Target, a bacterial M67 family peptidase (possibly a single domain of it): MKNETLTLAAHLIEAMIEHARNELPNECCGVLIGRYGVFERAIPITSIHPSPDSYFMSPEEQIEIFTELGKSGESFLGIYHSHPDGPAFPSGMDLKLAFHPEAVYLIISLKDRNHPEVRAYRIERENLSEILINTTAG

Starting binder, a nanobody: QVQLVESGGGLVQPGGSLRLSCVASGFTSSKYVSNWFRQAPGKEREFVAGVDVSRDTTYYADSVKGRFTVSRDDAKNTVYLQMNSLKPEDTGVYYCKRRKIREAKVLWGQGTQVTVSS

Computed backbone of the complex, before any changes:
């Protein structure tokens, strides 16, 4: 079995974990953007209808970000969200709402508050595959 | 220094009302979300209600819908929580939280005690 790999700077992982911690006890969500396939920024997005076991990204914030990407030449690369009390694995609802097969889906688990776990997935229709994260300094 | 201060808590009988205030000092953005949370002894904090100020949109937990109302006074940099028809289950420390749109950093107040006792 061959696994897809992505490279992710440590500061992006730390930023997503900080966001997830700051939104406890609720799920957080956001997007990852960059250039030429290189992840450069993690942007928090407001989850409307805050909940400890679901998220819903603000449509208005999504529109604003995508408009900015069209002007800047940056690309939408991924979506992240957190599971305050669940594993770093997509729920059935996460799979149903995964509308971007081109995106990497990152899940931050805070089930163990002291040892956050971050995992990445490709979700295409009914197919789920894990992407191994190679973390770089910087 | 930026900070949030809650006030307006107290002891009230079931069916009574309280209005909580969350005053921000040093906070200068008009694009933020402000949320109220509460924590009963021995439980984790839970979401109560909130407002996205830039879009004038409010949100409520199911347990408080129809009883609680979020409002604000932008000139005073203050967000309010009007709590009506209070129940013993509403007892706890109420915290306000504020986050700028697109930023992960949050501000928490120190909390104000609400006790609903028969």
């Amino acid at each position: 079995m061959k696994n897809e790999t992505l490279t992710l700077a440590a500061h992006l992982i730390e930023a997503m974990i900080e966001h997830a911690r700051n939104e406890l006890p609720n799920e957080c969500c956001g997007v990852l953007i960059g250039r030429y396939g290189v992840f450069e920024r993690a942007i928090p997005i407001t989850s409307i209808h805050p909940s400890p076991d679901s998220y819903f990204m603000s449509p208005e914030e999504q529109i604003e970000i995508f408009t900015e990407l069209g002007k800047s030449g940056e690309s939408f690369l991924g979506i992240y969200h957190s599971h305050p009390d669940g594993p770093a694995f997509p729920s059935g609802m996460d799979l149903k709402l995964a509308f971007h097969p081109e995106a990497v889906y990152l899940i931050i688990s805070l089930k163990d508050r002291n040892h956050p776990e971050v995992r990445a997935y490709r979700i295409e229709r009914e197919n789920l595959s894990e992407i191994l994260i190679n973390t770089t300094a910087g | 220094q930026v900070q949030l201060v809650e006030s307006g808590g107290g002891l009230v009988q079931p069916g009574g009302s309280l209005r909580l205030s969350c005053v921000a000092s040093g906070f200068t953005s008009s694009k933020y979300v402000s949320n109220w949370f509460r924590q009963a002894p021995g439980k984790e904090r839970e979401f109560v209600a909130g407002v996205d100020v830039s879009r004038d949109t409010t949100y409520y937990a199911d347990s408080v819908k129809g009883r609680f109302t979020v409002s604000r006074d932008d000139a005073k940099n203050t967000v309010y929580l009007q709590m009506n028809s209070l129940k013993p289950e509403d007892t706890g420390v109420y915290y306000c939280k504020r986050r700028k749109i697109r930023e992960a950093k949050v501000l928490w107040g120190q909390g104000t005690q609400v006790t609903v006792s028969s």

The target site includes two acidic helical patches, one around H19, N22 and E23, the other bearing E60, E61, E64, I65 and E68. Strand residues I43 and P44 and loop residues such as P25, T46, I48, P50 and S58 complete it. Numbering is sequential along each chain and follows no antibody scheme.

All complexes here are models, and all outcomes are predictions from them, not measurements. Every replacement is made in the nanobody and compared with the reference, the best design so far, initially the starting binder.

## Design 1

Problem: What do Y59L in CDR2 and K97D in CDR3 do together?

Solution: Predicted affinity decreases sharply, and no reliable pose emerges. Y59 rested on target I48 and P50, while K97 bonded to the target's N22 backbone and formed a salt bridge with E23. Aspartate may repel E23, but the two effects cannot be separated.

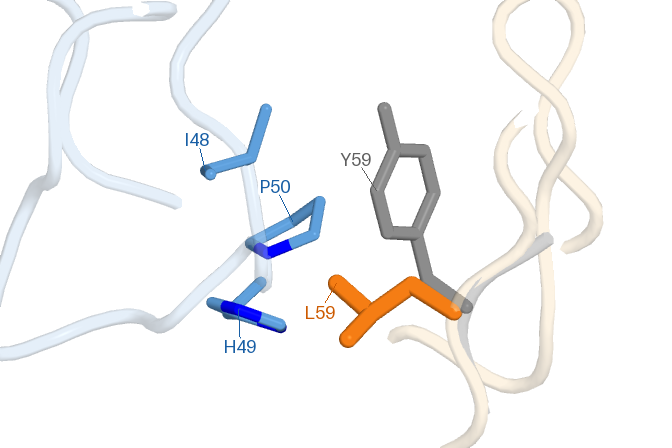
Y59L overlaid on the earlier pose near target I48, H49 and P50, with the old side chain gray, the new orange and target residues blue. The close-ups each come from a single predicted structure, whose polar contacts are dashed; the text follows the consensus of the predictions, so the two can differ.

## Design 2

Problem: How does R102H in CDR3 fare?

Solution: Predicted affinity decreases. R102 lay against target I43 and formed salt bridges with E64 and E68. The variant's placement is uncertain, but histidine, shorter and mostly neutral, probably cannot sustain both bridges.

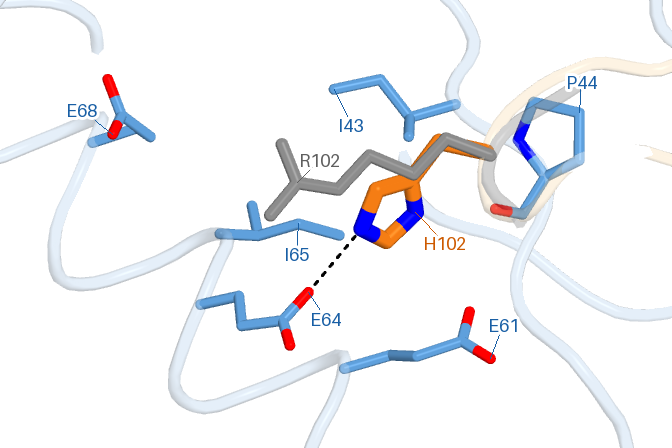
R102H near target I43, E64 and E68.

## Design 3

Problem: What follows from D52Y in CDR2?

Solution: Predicted affinity increases. D52 put a negative charge near target E61. Tyrosine packs against target T46, I48 and S58 and hydrogen-bonds to S58 and E61, apparently exchanging repulsion for a good fit. This design becomes the reference.

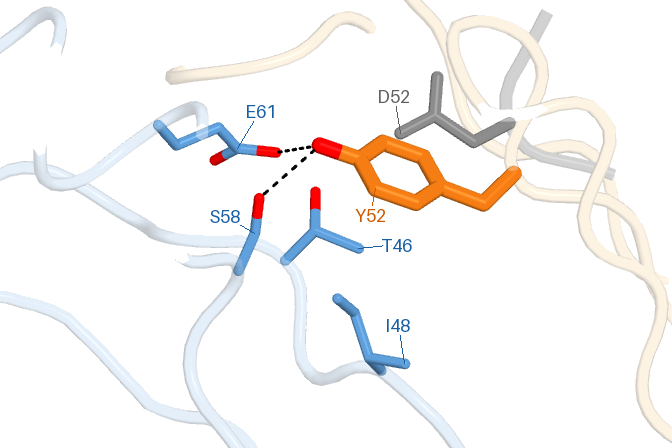
D52Y among target T46, I48, S58 and E61.

## Design 4

Problem: What happens with Y52R at the same position?

Solution: Predicted affinity decreases steeply. Arginine forms salt bridges with target E60, E61 and E64, but tyrosine's packing and its bond to S58 disappear, as does binder K31's bridge to E64. Opposite charge alone seems a poor substitute for the ring's fit.

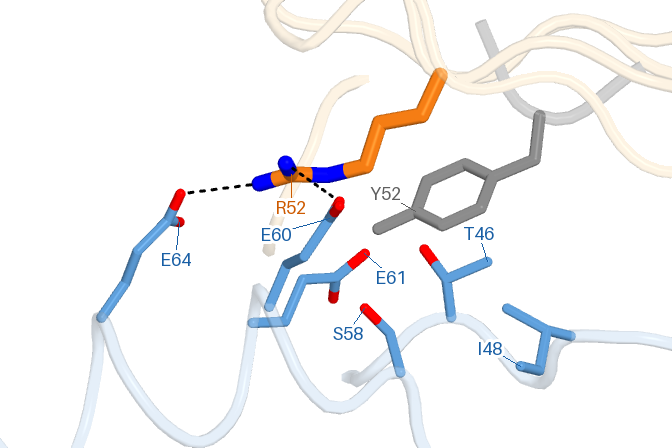
Y52R with target T46, S58, E60, E61 and E64.

## Design 5

Problem: What is the joint effect of Y52L and R102K?

Solution: There is a large decrease in predicted affinity. Leucine only grazes tyrosine's former partners. Lysine keeps target I43 and the E68 bridge, but loses arginine's contacts with I65 and E64. Either replacement could be responsible.

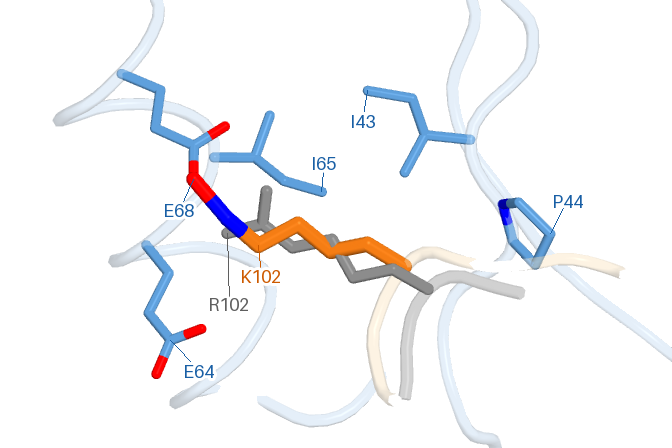
R102K beside target I43, E64, I65 and E68.

## Design 6

Problem: What does A104G in CDR3 do?

Solution: Predicted affinity decreases greatly, and the binder cannot be placed with confidence. A104 touched target H19 and made a backbone hydrogen bond to N22. Glycine removes the methyl group and may loosen the loop.

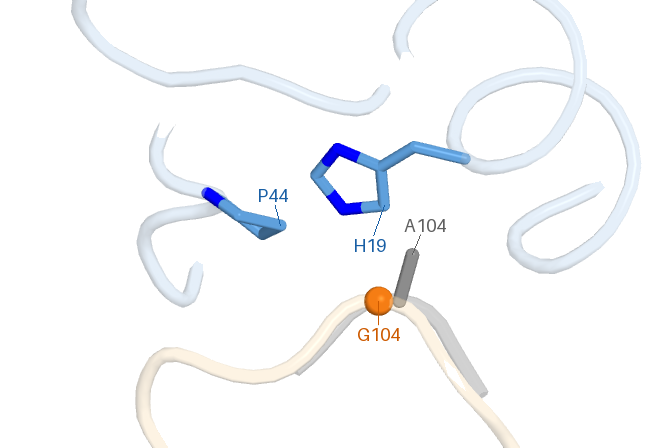
A104G near target H19 and P44.

## Design 7

Problem: How does K31Y in CDR1 compare?

Solution: Predicted affinity decreases. Lysine's salt bridge with target E64 becomes a hydrogen bond from tyrosine, which may suit this acidic helix less well than a positive charge.

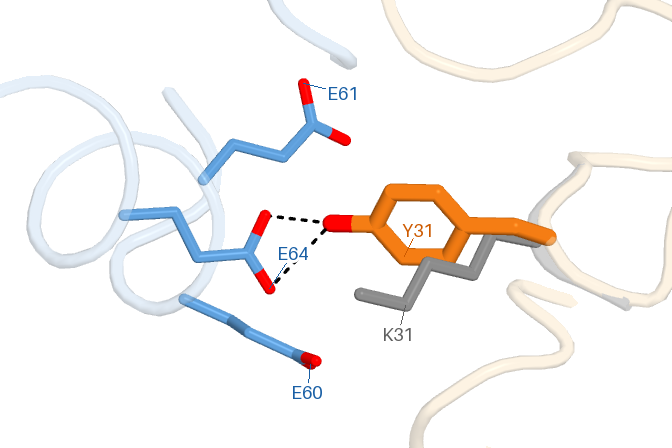
K31Y beside target E60, E61 and E64.

## Design 8

Problem: What comes of pairing R99K and R102W in CDR3?

Solution: The pair brings a large decrease in predicted affinity. R99 bridged to target E23 and hydrogen-bonded to T46, whereas lysine merely brushes T46. Tryptophan lies against target I43, E64 and I65 but forms no salt bridges. Lost charge pairing at either position is a plausible cause.

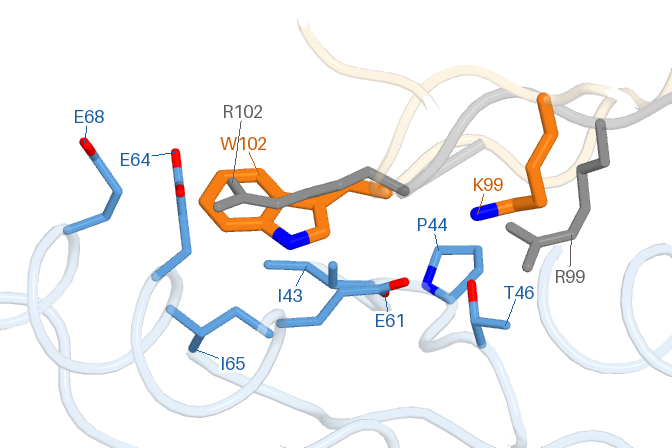
R102W and R99K with target I43, T46, E64, I65 and E68.

## Design 9

Problem: What do Y59W in CDR2 and K105S in CDR3 do together?

Solution: Predicted affinity increases. Y59 packs only on target P50 in the design 3 model, while the larger tryptophan covers I48 too. Position 105 hardly meets the target as either residue, and binder Y52 stops packing against S58. Broader nonpolar contact may explain the gain, though neither replacement is isolated. Both carry forward with Y52 in the new reference.

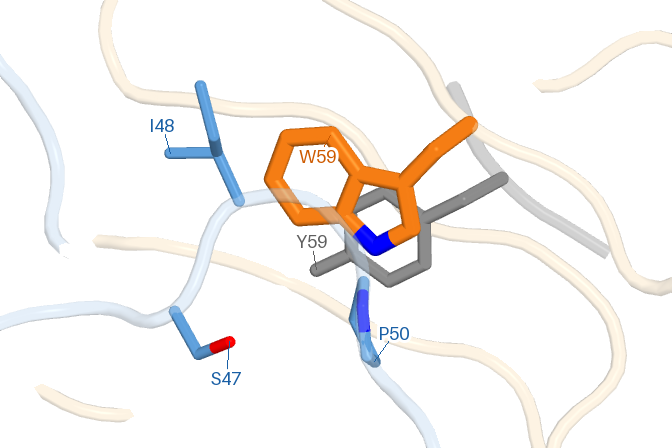
Y59W beside target S47, I48 and P50.

## Design 10

Problem: What is the effect of W59L?

Solution: Predicted affinity decreases. Leucine still touches target I48 and P50, so the contacts alone do not explain this. A broad ring may cover them better.

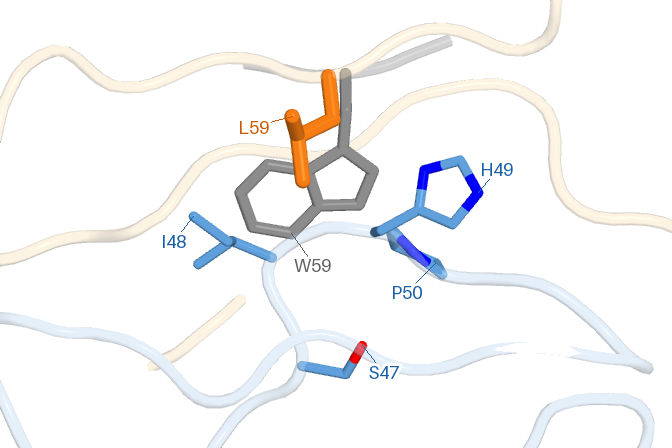
W59L near target I48, H49 and P50.

## Design 11

Problem: How do Y52N and R99Y fare together?

Solution: Predicted affinity decreases sharply, with no dependable pose. Asparagine lacks the ring that reached target T46, S58 and E61, and tyrosine lacks the charge that paired with E23. Their separate costs are unknown.

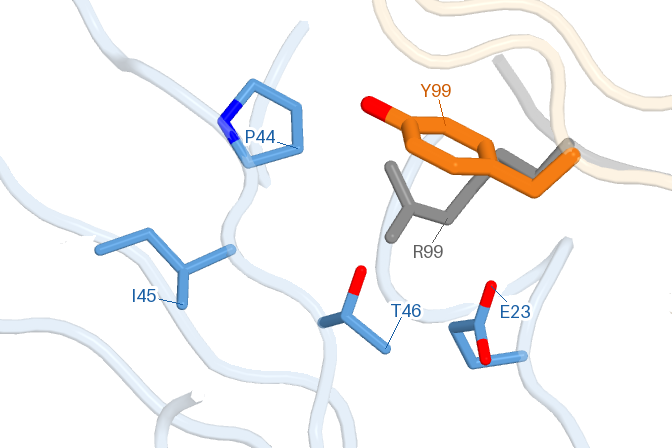
R99Y overlaid on the earlier pose near target E23, P44 and T46.

## Design 12

Problem: What happens when Y52D and W59Y restore two starting residues?

Solution: A large decrease in predicted affinity follows. Y59 retains target I48 and P50, and binder R55 gains contact with E60. However, D52 loses tyrosine's contacts and again sits near target E61. Design 3 suggests that this accounts for at least part of the loss.

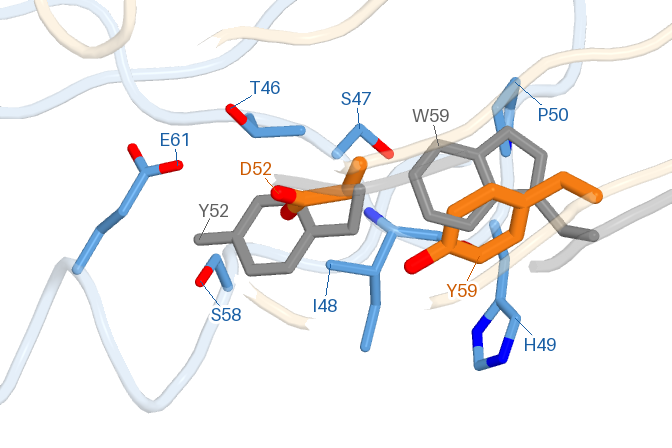
Y52D and W59Y with target T46, I48, P50, S58 and E61.

## Design 13

Problem: What does K31Y do in the current reference?

Solution: Predicted affinity again decreases. Here K31 has no stable target contact, while tyrosine hydrogen-bonds to E64, and binder Y52 and R55 gain contacts with E60. These additions do not explain the result. Losing positive charge near the acidic helix could account for both K31Y outcomes.

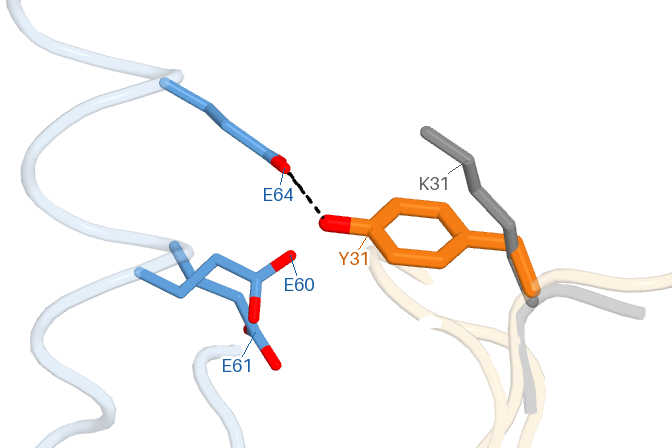
K31Y near target E60, E61 and E64.

## Design 14

Problem: How does R102I compare?

Solution: Predicted affinity decreases greatly. Isoleucine packs against target E64, I65 and E68 without arginine's salt bridges, and the pose shifts. Binder R99 gains target P44 but loses its E23 bridge, while binder F37 and A104 leave target P25 and H19, respectively. R102 appears to help position the whole nanobody.

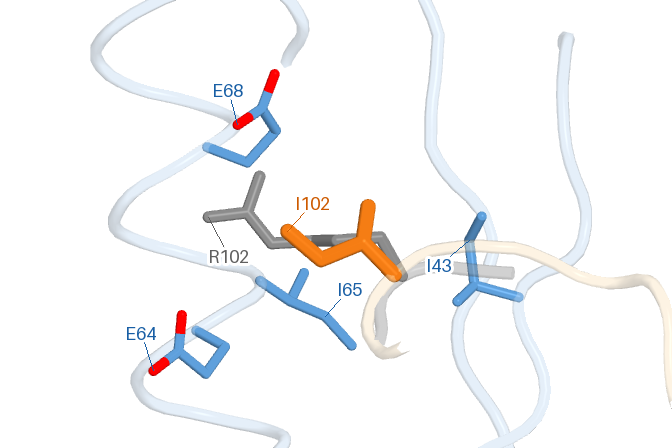
R102I near target I43, E64, I65 and E68, with the old binder overlaid on the new pose.

## Design 15

Problem: What results from R99K with S105F?

Solution: Predicted affinity decreases steeply. Lysine loses arginine's bonds to target E23 and T46, and phenylalanine, like serine, scarcely touches N22. Binder R55 and W59 gain contacts, but binder F37 leaves P25, and Y52 and K97 lose hydrogen bonds to target S58 and N22. As in design 8, lysine seems unable to mimic arginine's branched tip, although it is never tested alone.

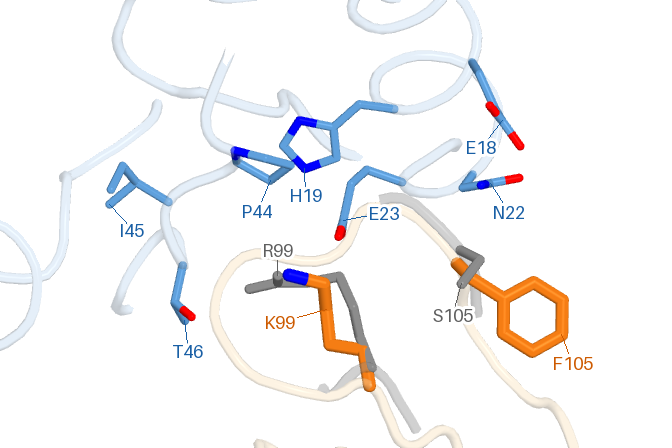
R99K and S105F with target H19, N22, E23 and T46.

## Design 16

Problem: What does R102M do?

Solution: The decrease in predicted affinity is large, and the pose is unresolved. Methionine is long and flexible but uncharged, so it presumably cannot replace the bridges to target E64 and E68.

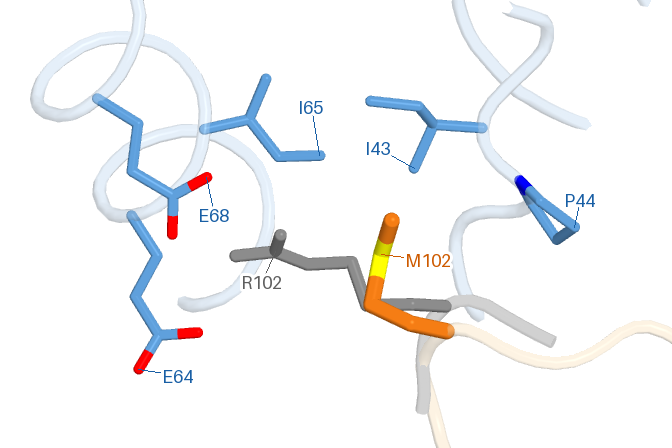
R102M overlaid on the earlier pose near target I43, E64 and E68.

## What the target wants

Design 9, carrying D52Y, Y59W and K105S, is the best overall. Its predicted affinity is far above the start's, and its interface is modeled with moderate confidence.

Its sequence: QVQLVESGGGLVQPGGSLRLSCVASGFTSSKYVSNWFRQAPGKEREFVAGVYVSRDTTWYADSVKGRFTVSRDDAKNTVYLQMNSLKPEDTGVYYCKRRKIREASVLWGQGTQVTVSS

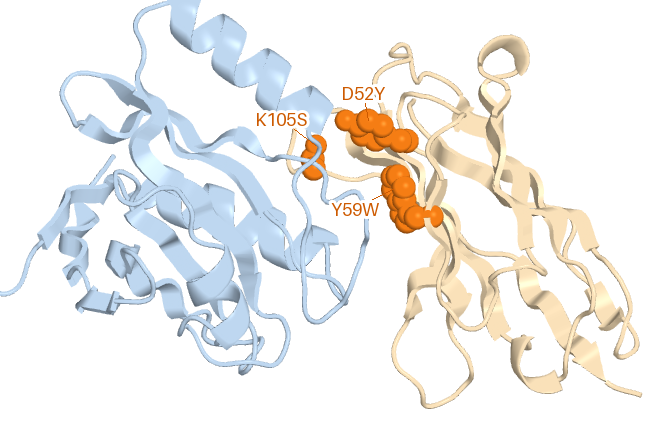
The final complex, with the target pale blue, the binder pale orange and side chains that differ from the start as orange spheres.

The predictions favor positive CDR3 side chains facing the target's glutamates: R102 for E64 and E68, and R99 and K97 for E23. The evidence is clearest for R102, since positions 97 and 99 change only alongside other replacements. They also favor two CDR2 aromatics: tyrosine at 52, to pack on target T46 and hydrogen-bond to S58 and E61, and tryptophan at 59, to cover I48 and P50. Alanine is preferred to glycine at 104, against target H19, and lysine to tyrosine at 31. Binder V33, F37, F47, I101 and V106 supply further packing but remain untested.

The models argue against placing an acid near target E61, trading the ring at binder position 52 for positive charge, shrinking W59 to leucine, or giving up R102's salt bridges for nonpolar contact.